User: The target is a TusA family sulfurtransferase from Bacillota, possibly a single domain: MIKINCFGDICPVPILKINKELPKLRSGETLEVVCDHGCVVESIRDKYQHCDVTIEEVMNGVWEIHIIKN

The starting antibody Fv is: VH: EVQLVQSGAEVKKPGASVKVSCKASGYNVAELLIYWVRQAPGQGLEWIGEIYGEFDYTNFNEKFKSRATLTVDTSTSTAYLELSSLRSEDTAVYYCARLGPDNYWGQGTLVTVSS VL: DIQMTQSPSSLSASVGDRVTITCKASQNIYRDLAWFQQKPGKAPKGLIYSASNLQSGVPSRFSGSGSGTDFTLTISSLQPEDFATYYCQQYFSGRLTFGQGTKVEIK

Where do they meet?

Expert: The structures and affinity changes here are all computed, not measured. Antibody residues carry VH or VL and are numbered sequentially along each chain; unmarked residues are the target's. VH covers the loop containing I10 and P12 and the helix from V13 to K20, where VH E54 forms a salt bridge. VL lies against I10, H37, G38, C39 and E42.

User: What does VL Y30→E do in the first trial?

Expert: This CDR-L1 tyrosine rests against E42 and hydrogen-bonds to it. The replacement is expected to reduce affinity greatly, and the complex can no longer be modelled reliably. Two neighbouring carboxylates probably repel each other.

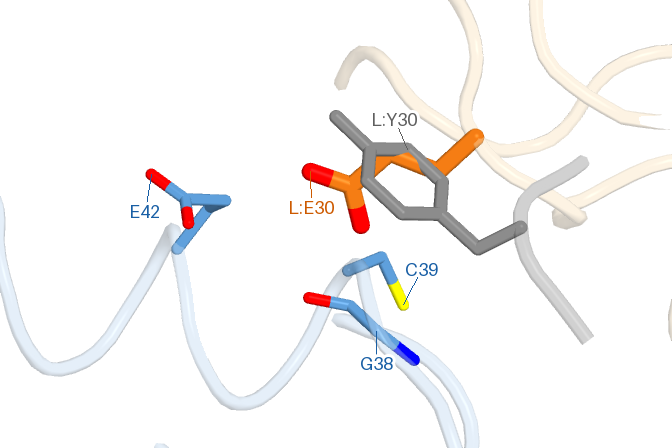
VL Y30→E beside G38, C39 and E42, with the old side chain gray, the new one orange and target residues blue. Each close-up shows one of several predicted models, with close polar atoms joined by dashes; the discussion ignores those that don't recur across predictions.

User: What about VH L33→V with VL D32→L and VL Y49→S?

Expert: VH L33 touches I10 and V13. VL D32 contacts H37 and bonds to the G38 backbone, while framework residue VL Y49 has no stable partner. Together, the replacements are expected to reduce affinity sharply. No dependable binding mode emerges. Leucine cannot make the aspartate's hydrogen bond, but no single cause is isolated.

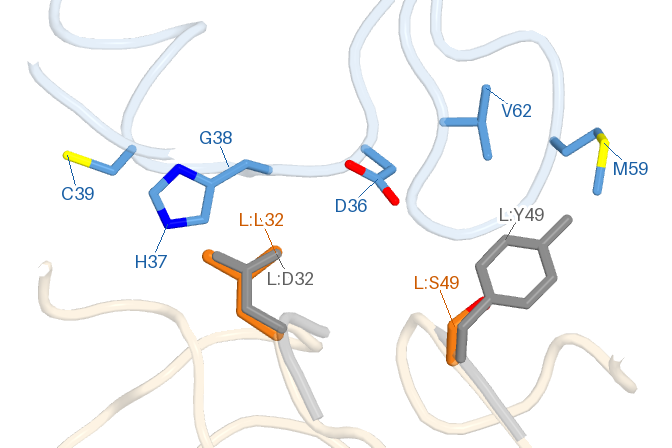
VL D32→L and VL Y49→S overlaid near D36, H37, G38 and M59.

User: And VH Y52→R?

Expert: The tyrosine, in CDR-H2, lies against V13. Arginine is expected to reduce affinity. Its placement is uncertain, though a positive charge may sit poorly near K17. The starting design remains the current lead.

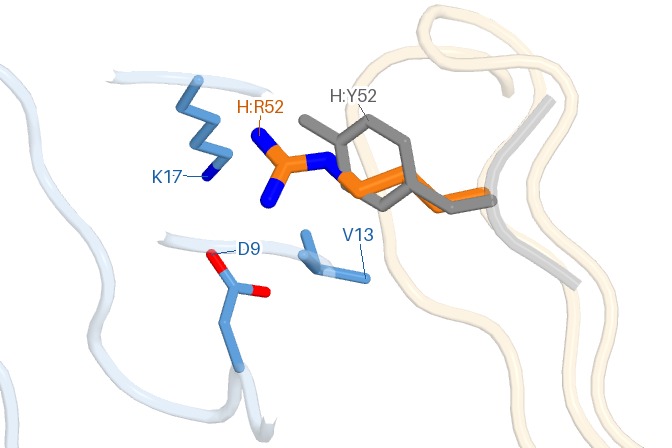
VH Y52→R overlaid near D9, V13 and K17.

User: How do VH Y57→W, VH P101→I and VL Y49→R fare together?

Expert: VH Y57 contacts P12, while VH P101, in CDR-H3, and VL Y49 have no lasting contacts. This set is expected to enhance affinity greatly, and it becomes the current lead.

VH W57 spans P12 and V13. VH I101 rests against F7 and D36, its backbone bonding to D36, and VL R49 bonds to the D36 backbone. VL R31, VL S50 and VL N53 gain hydrogen bonds to N60, although some contacts go, including the bond from VL Y30 to E42. The broader footprint probably explains the gain, which belongs to the set as a whole.

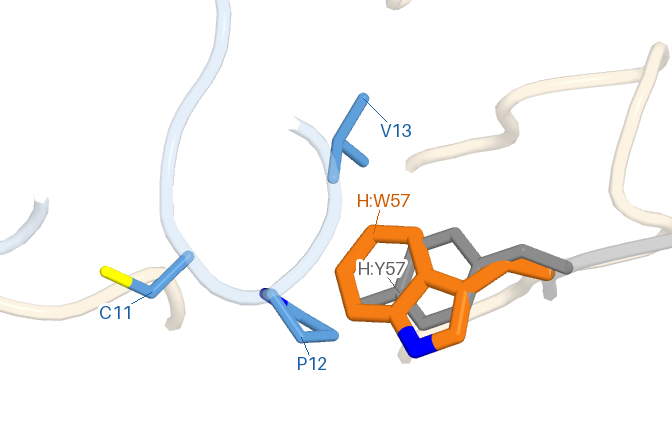
VH Y57→W beside C11, P12 and V13.

User: What happens with VH Y52→L?

Expert: In the current lead, this tyrosine touches V13 and K17 and hydrogen-bonds to K17. Affinity is expected to be reduced. Leucine keeps only V13, while VH W57 reaches L16. A purely nonpolar side chain may be ill suited to a spot beside a lysine.

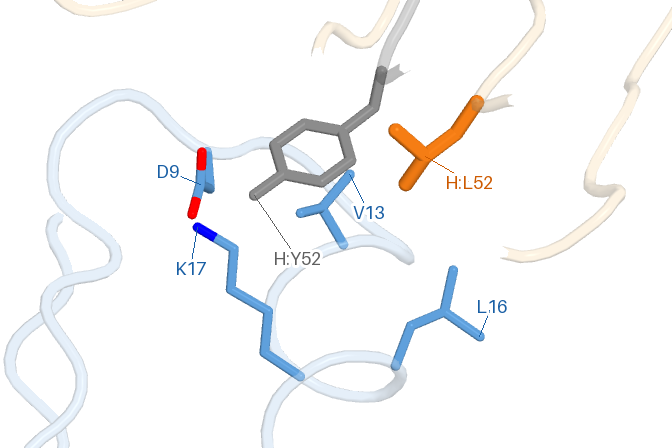
VH Y52→L near D9, V13, L16 and K17.

User: And VH R98→Q?

Expert: This CDR-H3 arginine bonds to the F7 backbone and forms a salt bridge with D9. Glutamine is expected to reduce affinity by a wide margin. It finds no stable partner, the antibody shifts, and VH Y52 leaves K17. Arginine's reach and charge probably anchor it to this loop.

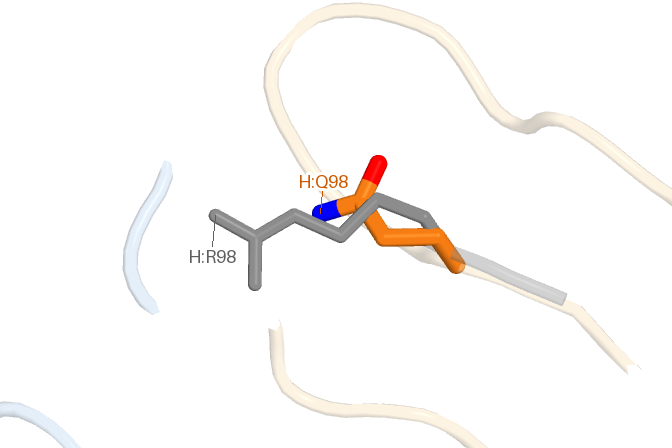
Close-up of VH R98→Q.

User: What follows from VH L33→I, VH L99→E and VL R49→Y?

Expert: VH L33 contacts D9 and I10, VH L99 grazes G8, and VL R49 bonds to the D36 backbone. The trio is expected to reduce affinity severely, leaving no trustworthy model of the complex. Placing an acid near D9 and removing the arginine are both plausible causes.

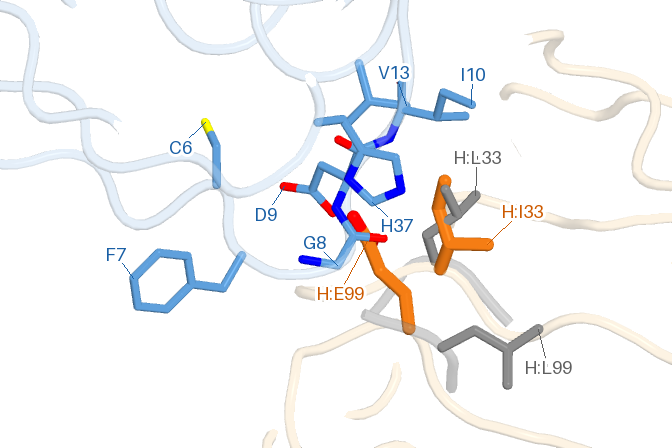
VH L99→E and VH L33→I overlaid near G8, D9, I10 and H37.

User: How about VH Y35→F, VH Y52→V and VL R31→L?

Expert: VH Y35 brushes G8 and I10, and VH Y52 holds V13 and K17. VL R31 forms a salt bridge with E57 and a hydrogen bond with N60. Reduced affinity is expected. The antibody repositions: VH F35 has no steady partner, VH V52 meets L16, and VL L31 only skims N60 and G61. Each replacement removes a polar group, and the added nonpolar contacts apparently do not compensate.

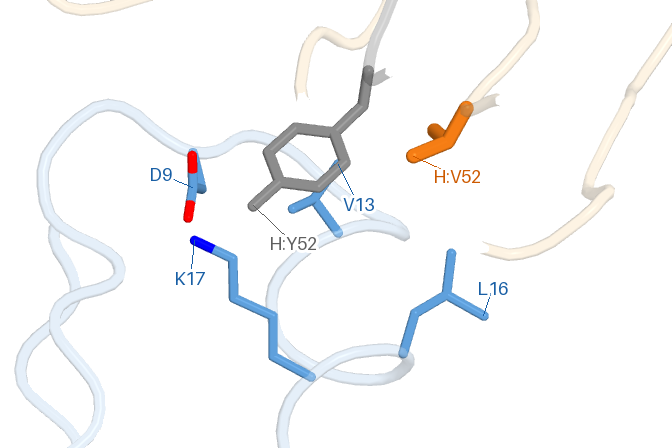
VH Y52→V near D9, V13, L16 and K17.

User: And VH L33→F with VL Y91→D and VL S93→L?

Expert: VH L33 sits against D9 and I10. In CDR-L3, VL Y91 contacts H37 and VL S93 grazes I10. This combination is expected to reduce affinity greatly. With no reliable binding geometry, crowding by phenylalanine and loss of the ring against H37 remain guesses.

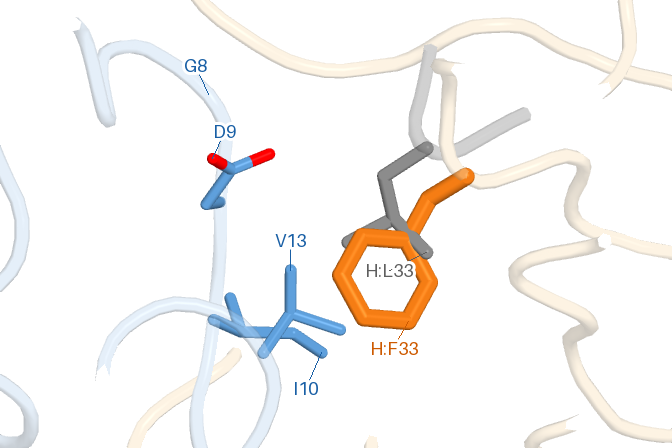
VH L33→F near G8, D9, I10 and V13.

User: What does VL G94→N do?

Expert: This CDR-L3 glycine makes only slight contact with I10. Asparagine is expected to enhance affinity and joins the current lead. It lies against I10 and hydrogen-bonds to the C11 backbone, so its amide seems long enough to reach a polar group that glycine leaves unused.

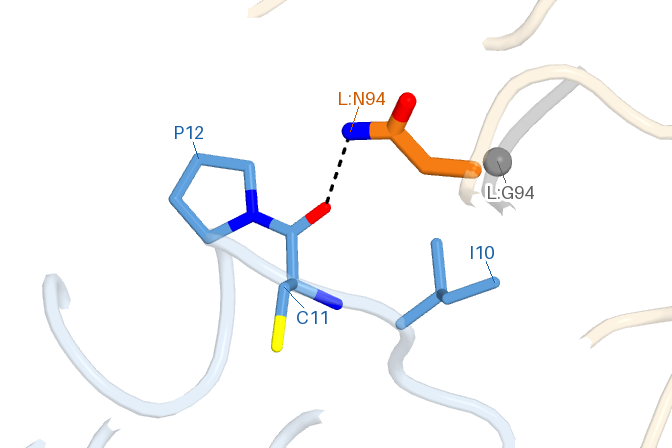
VL G94→N beside I10, C11 and P12.

User: What about VH L99→V, VH I101→V and VL N94→S?

Expert: VH L99 brushes G8 and H37, VH I101 holds F7 and D36, and VL N94 holds I10 and C11. Shortening all three is expected to reduce affinity substantially. VH V99 moves to I10 and VH V101 to G8, while VL S94 just skims C11 and P12. VL gains contacts with C39, but these probably cannot replace the lost bonds to D36, C11 and K17.

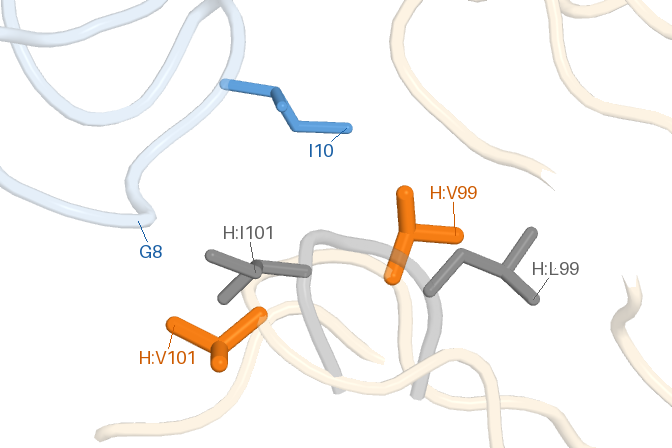
VH I101→V and VH L99→V overlaid near G8 and I10.

User: And VL R49→Y alone?

Expert: The arginine now hydrogen-bonds to both H37 and the D36 backbone. Restoring tyrosine is expected to reduce affinity greatly. It makes no persistent contact, and VL S50 no longer rests against N60. This trial isolates the arginine's contribution, which probably comes from its long reach and multiple hydrogen-bond donors.

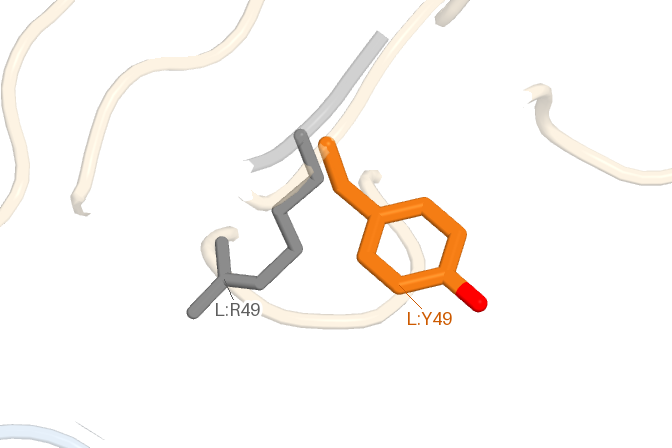
Close-up of VL R49→Y.

User: How does VH L99→I fare?

Expert: The leucine lightly touches G8 and H37. Its isomer is expected to reduce affinity steeply. Isoleucine grazes I10 instead, the antibody shifts, VH L33 leaves D9, and VH Y52 leaves K17. Branching close to the backbone, which valine shares, may disturb how CDR-H3 sits.

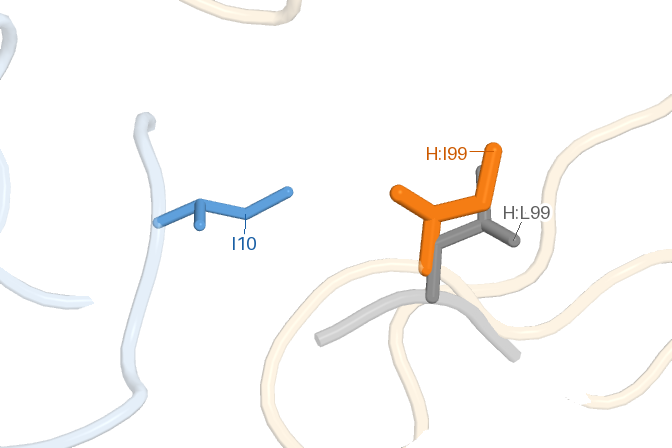
VH L99→I overlaid beside I10.

User: And VH Y52→Q?

Expert: The tyrosine contacts V13 and K17, with a hydrogen bond to the latter. Glutamine is expected to enhance affinity and enters the current lead. Like leucine, it keeps only V13, so contacts do not explain the gain, and the K17 bond appears dispensable. A neutral polar side chain may simply suit this spot better than a nonpolar or positive one.

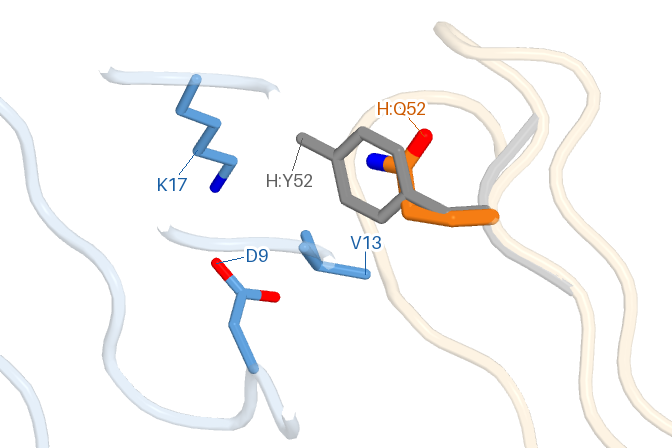
VH Y52→Q near D9, V13 and K17.

User: What happens with VH G100→D?

Expert: This CDR-H3 glycine lies close to G8, D36 and H37, touching each lightly. Affinity is expected to be much reduced, and no convincing complex forms in the model. There is probably little room for a side chain, particularly an acid near D9 and D36.

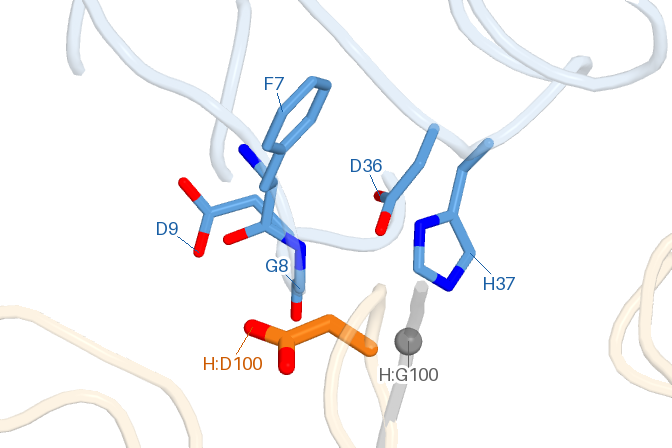
VH G100→D overlaid near F7, G8, D9, D36 and H37.

User: What does VL R49→Y do now that VH Q52 is present?

Expert: The arginine still bonds to H37 and the D36 backbone. Here too, tyrosine is expected to reduce affinity greatly. It only brushes M59, and a new bond from VL S50 to N60 apparently cannot offset the two lost.

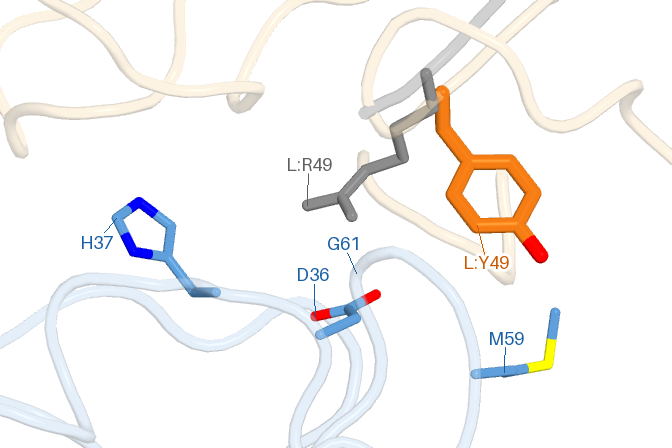
VL R49→Y near D36, H37, M59 and G61.

User: Which design is best overall, and what does this target want?

Expert: The current lead is best, with a confidently modelled interface and far higher expected affinity than the start. It carries VH Y52→Q, VH Y57→W, VH P101→I, VL Y49→R and VL G94→N: VH: EVQLVQSGAEVKKPGASVKVSCKASGYNVAELLIYWVRQAPGQGLEWIGEIQGEFDWTNFNEKFKSRATLTVDTSTSTAYLELSSLRSEDTAVYYCARLGIDNYWGQGTLVTVSS VL: DIQMTQSPSSLSASVGDRVTITCKASQNIYRDLAWFQQKPGKAPKGLIRSASNLQSGVPSRFSGSGSGTDFTLTISSLQPEDFATYYCQQYFSNRLTFGQGTKVEIK

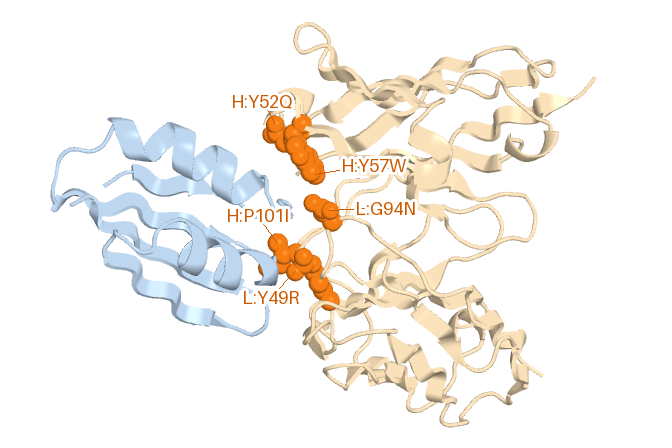
The final complex, with the target pale blue, the antibody pale orange and side chains that differ from the start as orange spheres.

The predictions favor hydrogen bonds to the target's backbone: arginine at VH 98 for F7, arginine at VL 49 for D36 as well as H37, and asparagine at VL 94 for C11. Glutamine is the preferred residue tried at VH 52, beside V13, while VH 99 does best as leucine and VH 100 as glycine.

Around these, VH L33, VH F55 and VH W57 cover the nonpolar stretch from I10 to L16, VH I101 meets F7 and D36, and VL Y91 meets H37. VH E54 pairs with K20, and polar residues at VL 31, 50, 52 and 53 surround N60. None of these is tested singly, so their individual weight is less certain.

The predictions argue against acids near D9, D36 or E42, isoleucine or valine at VH 99, arginine or aliphatic side chains at VH 52, and giving up the arginine at VH 98 or VL 49.